Design review of an antibody Fv against a fibronectin type-II domain-containing protein

The target was a fibronectin type-II domain-containing protein from Cyprinodontoidei, possibly a single domain of it.

Target sequence: EIRWTTYLITTTFFLLFFIHFSELYTIEGNAAGRPCMFPFFYENQWYSSCTLIDSINNQHWCSVETKFEHQTWGFCPTNSEY

Starting Fv, numbered sequentially along each chain: VH: QVQLQQSGPELVRPGASVKMSCKASGYTSTSYGMHWVKQRPGQALEWIGMIGVSDGDTTLNQKFRGKATLNVDKSSNTAYMQLSSLTSEDSAVYYCARYQPMKDYWGQGTTLTVSS VL: DIQMTQSPASLSASVGETVTITCRASENIYSSLTWYQQKQGKSPQLLVYNANRLAEGVPSRFSGSGSGTQFSLKINSLQPEDFGGYFCQHIWDGIVTFGGGTKLEVK

The predicted pose of the binder on its target:
């Protein structure tokens, strides 16, 4: 019983750790420091990565919410990487 | 281009209610927030609240709870705001607005005059 | 609740002068600050987004600066069309806060 509980706790910790490392964090915008939400829905399209749609400065951006209903977004950390 | 077209001016008596509209035209998303803003003559803008057009969920400024009710009709792409128990303090221009990452859209405003 | 304090409330200047308008946020808002121009009887027009980035079509004589809690809008070499109202705005998680506004009048 205790050994099974230990394995479950350890497995959950590793999963949370990997999820954290895979997140892409925004810079600037109005949600700086929050992770991108992928996929996100914006202007009738789903995006699985940062986008240039509607960008007027050629910087990639992402939503921090699945649907863009609270207008929360930020620039992606390295424009050339996406 | 998205355009926000608001209903025309309203002249109403104190104690009445009024319902104004904001219709989005042009290419529009099925998922965004429509905001409402009040501006009394010569005064600053006040945020009233927002309604999500896909789920109808609202966030209201506490100052406007019990005063403003927000609704949306997705089939006509029109947002509505009803103001109740009108007083002279409600006389203002009311704007609808939609924000995007690097641009926004504003309606032309609806003038409300509350007069006995 | 975040408060935006804008100053000055009123400003008189002549064509060709340079003016600066400021906004202070009650807490750190990073660069989440927008500047608008509003002519009398008209809806607001976007000037600057994300504190220091010019909106499409805005002349380069406008510039925004600042981060954290202190922000400025600078207008170099004022033109006749620049007189009117100016205000800052912060948006977070769908909640909007406006500065008190600045009325820029011709001297």
């Amino acid at each position: 019983e205790i050994r099974w509980t230990t394995y479950l706790i350890t497995t959950t910790f590793f999963l949370l750790f990997f999820i954290h490392f895979s997140e892409l964090y925004t810079i600037e915008g109005n949600a700086a420091g929050r992770p991108c939400m992928f996929p996100f829905f914006y202007e009738n399209q789903w995006y699985s990565s940062c986008t240039l749609i509607d960008s007027i400065n050629n910087q990639h951006w992402c939503s921090v919410e699945t649907k863009f209903e609270h207008q929360t977004w930020g620039f992606c950390p390295t424009n050339s990487e996406y | 281009q998205v355009q926000l077209q608001q209903s025309g001016p309203e002249l109403v008596r104190p104690g009445a209610s009024v319902k104004m509209s904001c219709k989005a035209s042009g290419y529009t998303s099925t998922s965004y927030g429509m905001h409402w803003v009040k501006q009394r003559p010569g005064q600053a803008l006040e945020w009233i609240g927002m309604i999500g057009v896909s789920d109808g969920d609202t966030t209201l400024n506490q100052k406007f709870r019990g005063k403003a009710t927000l609704n949306v009709d997705k089939s006509s792409n029109t947002a509505y705001m009803q103001l109740s128990s009108l007083t002279s303090e409600d006389s203002a221009v009311y704007y609808c607005a939609r924000y995007q990452p690097m641009k926004d859209y504003w309606g032309q405003g609806t003038t409300l005059t509350v007069s006995s | 609740d975040i408060q935006m304090t804008q100053s000055p409330a009123s400003l008189s200047a002549s064509v060709g002068e340079t003016v600066t308008i400021t906004c202070r946020a009650s807490e750190n808002i990073y660069s989440s600050l927008t500047w608008y121009q509003q002519k009398q009887g008209k809806s607001p027009q976007l000037l600057v987004y994300n504190a220091n980035r010019l909106a499409e079509g805005v002349p380069s004589r406008f510039s925004g600066s600042g981060s954290g809690t202190q922000f400025s809008l600078k207008i170099n070499s004022l033109q006749p069309e620049d007189f009117g109202g100016y205000f800052c705005q912060h948006i977070w998680d769908g909640i909007v806060t406006f500065g008190g506004g600045t009325k820029l009048e011709v001297k």

All structures and binding changes described here were computed predictions, and none was measured.

The first mutant combined VH Ser31→Arg, Gly33→Pro and Asp55→Leu, and predicted binding was far weaker. VH Ser31 had rested against target Phe41 and hydrogen-bonded to Glu69, a residue that VH Gly33 and Asp55 also lay near. The mutant could not be placed reliably on the target, so its contacts were unknown and no single edit could be blamed.

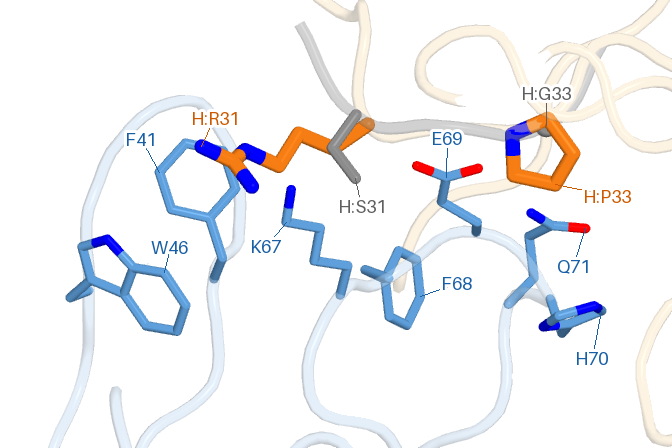
VH Ser31→Arg and Gly33→Pro are overlaid on the parent's pose near target Phe41 and Glu69, with old side chains gray, new ones orange and target residues blue. Here and below, any dashes link polar atoms that lie close in one sampled model; some don't hold up in repeat predictions, and the text doesn't count them.

With VH Thr30→Tyr, Gly52→Ser and Met102→Asn, predicted affinity fell sharply. VH Thr30 had hydrogen-bonded to target Asn44, Gly52 had grazed Glu69, and Met102 had nestled among Ser55, Ile56, Trp61, Trp73 and Phe75. A short polar asparagine would plausibly suit that largely hydrophobic patch poorly, but the edits came together and no dependable pose emerged.

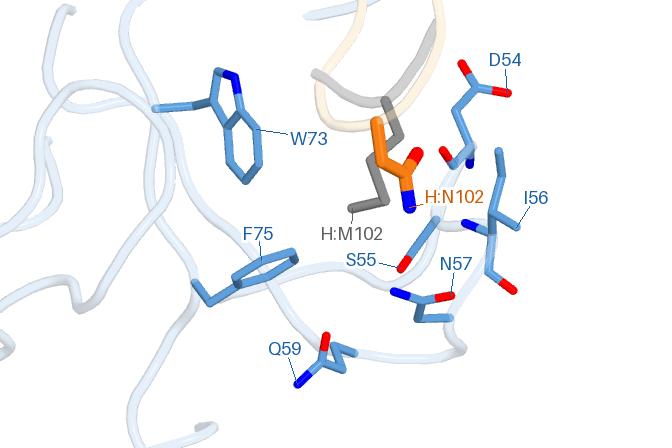
VH Met102→Asn is shown with target Ser55, Ile56, Trp73 and Phe75.

VH Tyr27→Trp and Ser54→Pro, together with VL Tyr49→Leu, were predicted to weaken binding. VH Trp27 lost the tyrosine's hydrogen bond to the target Glu43 backbone, Pro54 lacked the serine's bond to Glu69, and VL Leu49 hardly reached Ile56, where the aromatic ring had rested. VH Thr30 and Ser31 also lost hydrogen bonds, so the damage may have been cumulative.

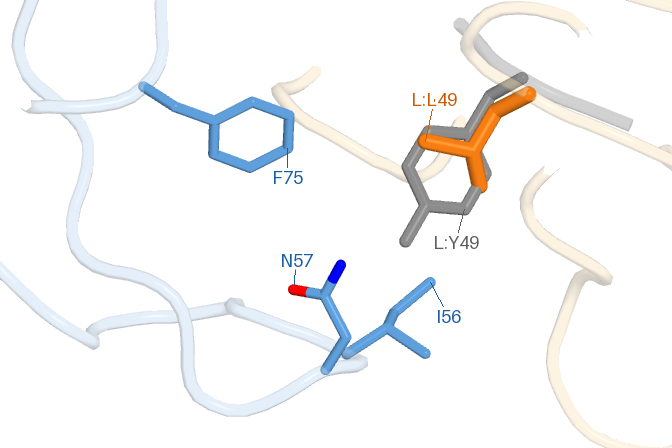
VL Tyr49→Leu is shown with target Ile56, Asn57 and Phe75.

VL Ser31→Thr was predicted to strengthen binding, and this mutant became the parent sequence. Both residues only brushed target Glu28 and Gly29, so the contacts did not explain the gain.

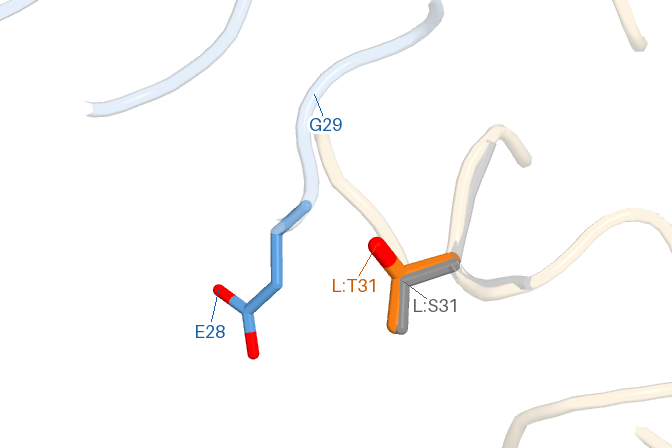
VL Ser31→Thr is shown with target Glu28 and Gly29.

After VH Met50→Tyr, the modelled interaction got much weaker. The methionine had lightly touched target Glu69, His70 and Gln71, whereas the tyrosine lay against His70 and hydrogen-bonded to it. Farther away, VH Tyr27 lost its contacts with target Asn44 and shifted its bond on Glu43. The rigid ring may have displaced the binder at a cost that its new hydrogen bond could not repay.

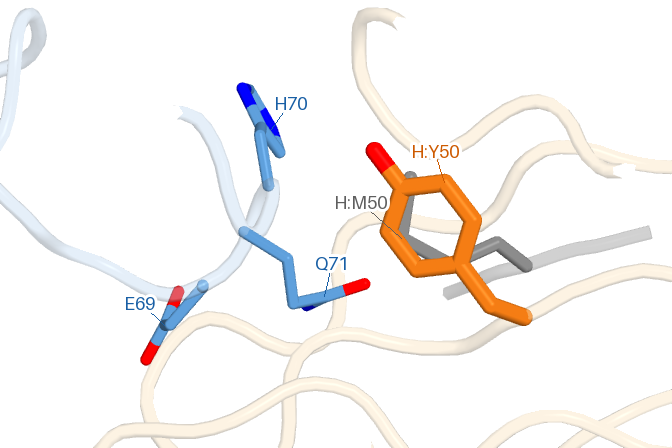
VH Met50→Tyr is shown with target Glu69, His70 and Gln71.

Predicted affinity rose with VL Ile91→Asp, which was carried forward. The isoleucine had contacted target Asn30 and Gln71; the aspartate left Gln71, stayed against Asn30 and added a backbone hydrogen bond to it. The backbones of VH Tyr32, Val53 and Asp55 also gained bonds to target Glu69, although VH Ser54 lost its side-chain bond there. A small polar residue seemed to let both chains settle differently on the target.

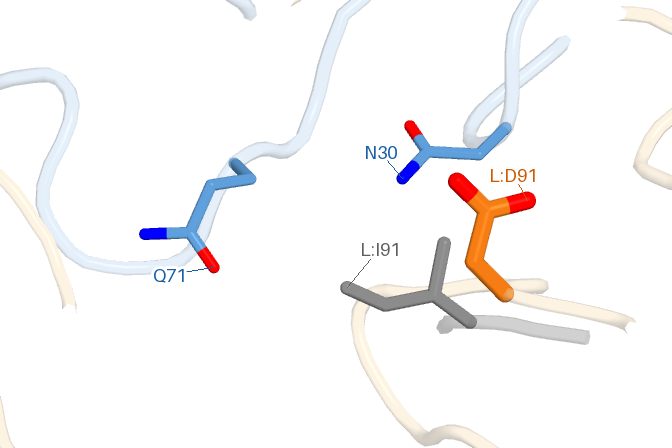
VL Ile91→Asp is shown with target Asn30 and Gln71.

VH Thr30→Gly left predicted binding essentially unchanged and was not kept. Glycine gave up the hydroxyl's hydrogen bond to target Asn44 but retained the backbone bond, suggesting that this side chain was dispensable.

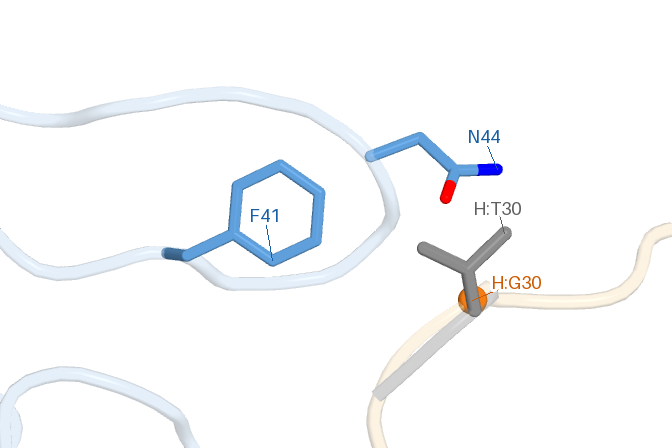
VH Thr30→Gly is shown with target Phe41 and Asn44.

For VH Tyr27→Gln with VL Asn52→Lys and Arg53→Tyr, predicted binding was stronger, and all three edits entered the parent sequence. VL Lys52 formed a salt bridge with target Glu28, where the asparagine had made no lasting contact. VL Tyr53 gave up the arginine's salt bridge but hydrogen-bonded to Glu28 and Gln59 and laid its ring against Glu28, Asn57 and Phe75. VH Gln27 lost the tyrosine's backbone bond to target Glu43 and only skimmed that residue. Moving the positive charge along by one position while adding a ring was a plausible benefit, though no edit was isolated.

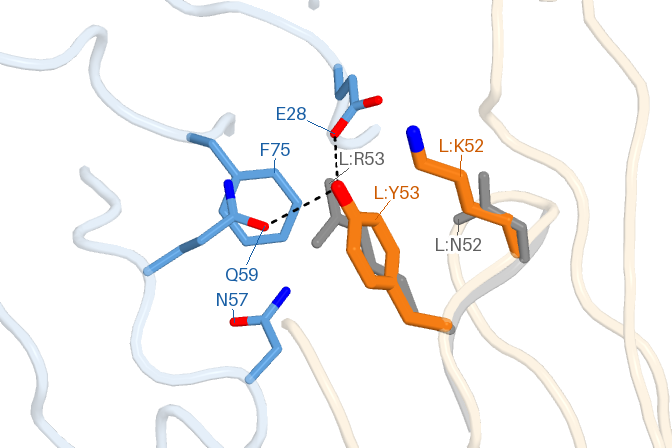
VL Asn52→Lys and Arg53→Tyr are shown with target Glu28, Asn57, Gln59 and Phe75.

The combination of VH Gln27→Tyr, VH Gln100→Lys and VL Trp92→Ser was predicted to be damaging. The restored VH Tyr27 scarcely met target Glu43. VH Lys100 exchanged hydrogen bonds to target Tyr42 and Asp54 for an Asp54 salt bridge and contact with Glu43. VL Ser92 lost the tryptophan's whole footprint on target Asn30, Ala31 and Ala32, a likely but unproven contributor to the decline.

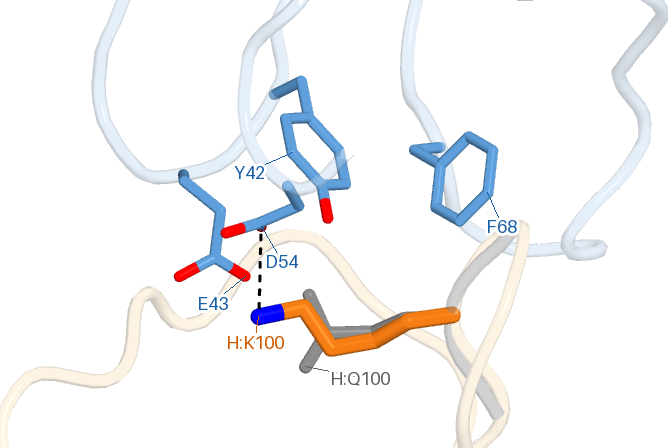
VH Gln100→Lys is shown with target Tyr42, Glu43, Asp54 and Phe68.

VL Ser32→Ala was predicted to be tolerated, with no real gain, and the serine stayed. Both side chains sat against target Asn30, and VL Asp91 picked up another hydrogen bond to it. The serine hydroxyl appeared unnecessary.

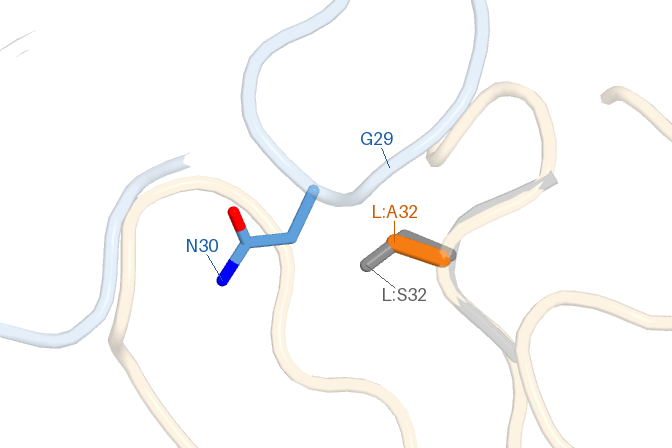
VL Ser32→Ala is shown with target Gly29 and Asn30.

Predicted affinity fell when VH Gln27→Tyr was joined by VL Asp91→Leu and Trp92→Ser. This time VH Tyr27 hydrogen-bonded to target Asn44 and the Glu43 backbone. However, VL Leu91 lost the backbone bond to target Asn30, Ser92 made no persistent contact, and VH backbone bonds to target Glu69 disappeared. The tyrosine's bonds apparently did not offset these losses.

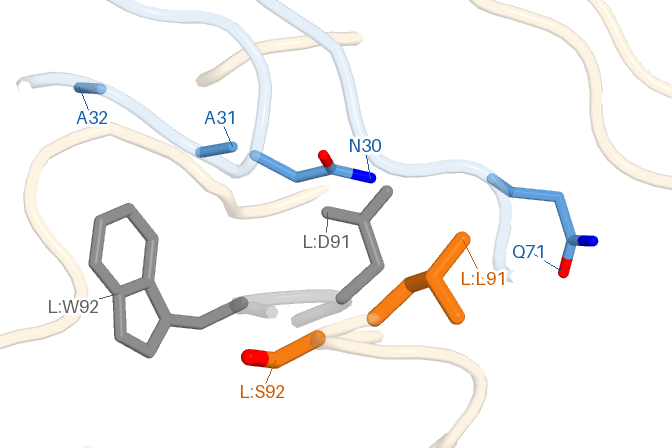
VL Asp91→Leu and Trp92→Ser are shown with target Asn30, Ala31, Ala32 and Gln71.

On its own, VL Asp91→Leu was also predicted to weaken binding. Leucine abandoned target Asn30 for Gln71, and VH Asp55 lost its hold on target Glu69. This edit was therefore sufficient for a loss without any change at VL Trp92. Both isoleucine and leucine leaned on Gln71 and fared worse than aspartate, suggesting that a branched hydrophobic residue seated this loop less well.

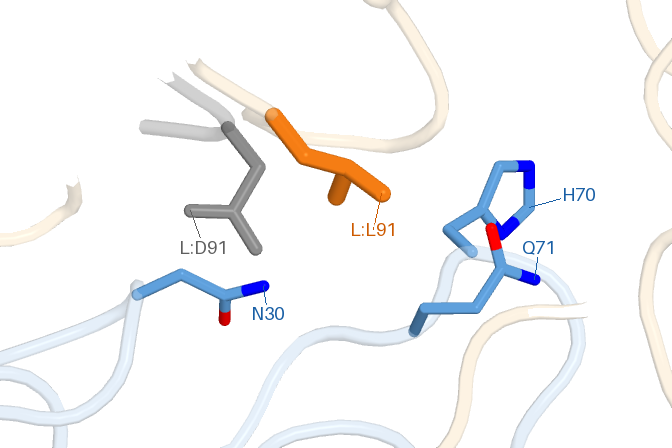
VL Asp91→Leu is shown with target Asn30, His70 and Gln71.

VH Gln100→Lys alone made no appreciable difference to predicted affinity and was not adopted. Salt bridges to target Glu43 and Asp54 replaced the glutamine's hydrogen bonds to Tyr42 and Asp54, apparently an even trade. The earlier loss in the mutant containing this lysine thus more likely involved VL Trp92→Ser or VH Gln27→Tyr.

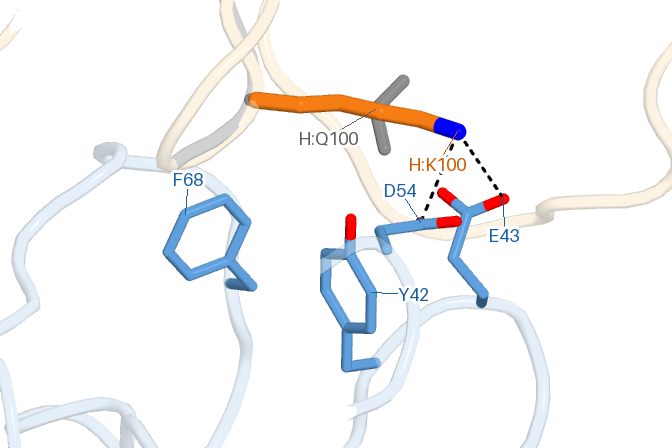
VH Gln100→Lys is shown with target Tyr42, Glu43, Asp54 and Phe68.

With VL Val96→Leu, the modelled interaction stayed about as strong, and the parent sequence was retained. Neither residue engaged the target consistently, which fitted the neutral result, although VH Gln100 lost its bond to target Asp54 and settled against Tyr42.

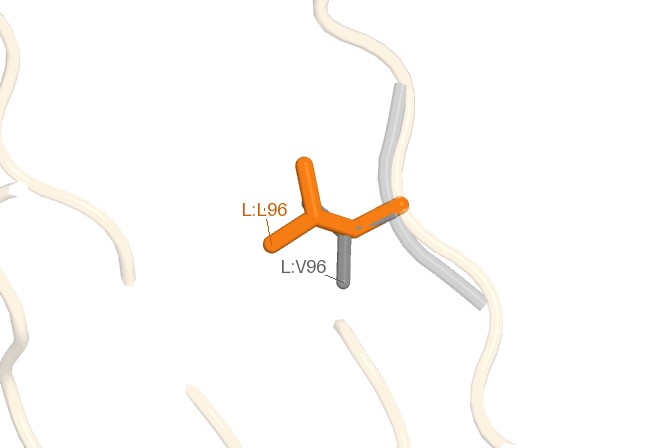
VL Val96→Leu is shown with no target residue close enough to be drawn.

VH Ser54→Asp was predicted to be neutral and was left out. The aspartate kept the backbone hydrogen bond to target Glu69 and gained a salt bridge with Lys67, but it also brought its negative charge close to Glu69. Attraction and repulsion may have cancelled.

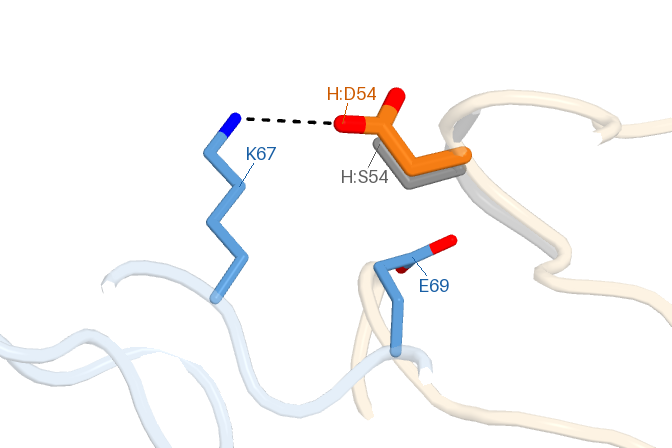
VH Ser54→Asp is shown with target Lys67 and Glu69.

For VL Asp91→Leu, Trp92→Leu and Asp93→Tyr, predicted binding was weaker. VL Leu91 again favored target Gln71, and Leu92 only grazed Asn30. VL Tyr93 hydrogen-bonded to target Arg34 and lay against it and Thr72, but lost the aspartate's Arg34 salt bridge and backbone bond to Asn30. Since VL Leu91 alone had lowered predicted affinity, the other edits could not be judged separately.

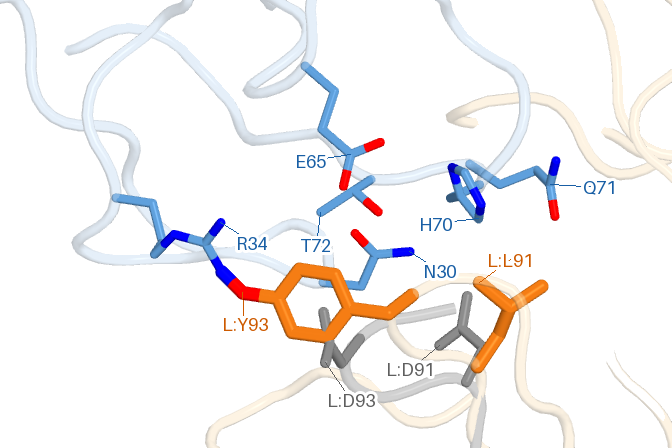
VL Asp91→Leu and Asp93→Tyr are shown with target Asn30, Arg34, Gln71 and Thr72, with the old binder overlaid on the new pose.

The best design overall carried VH Tyr27→Gln and VL Ser31→Thr, Asn52→Lys, Arg53→Tyr and Ile91→Asp. Its interface was modelled with confidence, and its predicted binding was far stronger than that of the starting Fv.

Final sequence: VH: QVQLQQSGPELVRPGASVKMSCKASGQTSTSYGMHWVKQRPGQALEWIGMIGVSDGDTTLNQKFRGKATLNVDKSSNTAYMQLSSLTSEDSAVYYCARYQPMKDYWGQGTTLTVSS VL: DIQMTQSPASLSASVGETVTITCRASENIYTSLTWYQQKQGKSPQLLVYNAKYLAEGVPSRFSGSGSGTQFSLKINSLQPEDFGGYFCQHDWDGIVTFGGGTKLEVK

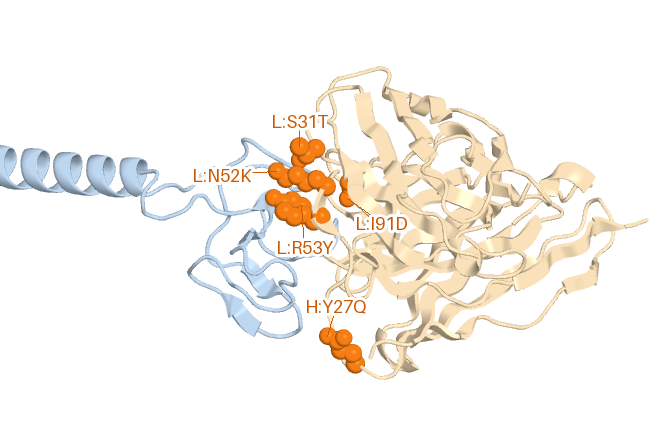
The whole final complex is shown with the target pale blue, the binder pale orange and side chains that differ from the start as orange spheres.

The predictions favored a hydrophobic center with polar contacts around it. VH Pro101 and Met102 together covered target Tyr42, Ile56, Trp61, Phe68, Trp73 and Phe75, while VH Arg98 and Lys103 paired with target Glu43 and Asp54, although none of these binder residues was changed alone. Target Glu69 was held by VH Ser31 and by backbone bonds from VH Tyr32 and Val53 through Asp55.

In VL, the clearest predicted preference was for aspartate over a branched hydrophobic residue at position 91, beside target Asn30, with threonine also favored over serine at position 31. Combined edits gave less certain support to a broad aromatic ring at VL 92, and to lysine at VL 52 with tyrosine at VL 53, facing target Glu28. VL Asp93 supplied a countercharge for target Arg34.

The predictions argued against tyrosine at VH 50 and leucine at VL 91, and gave reason for caution about replacing VH Met102 or crowding the loops around target Glu69. VH 30, 54 and 100 and VL 32 and 96 accepted the single edits tried, but extra salt bridges at VH 54 and 100 brought no predicted gain.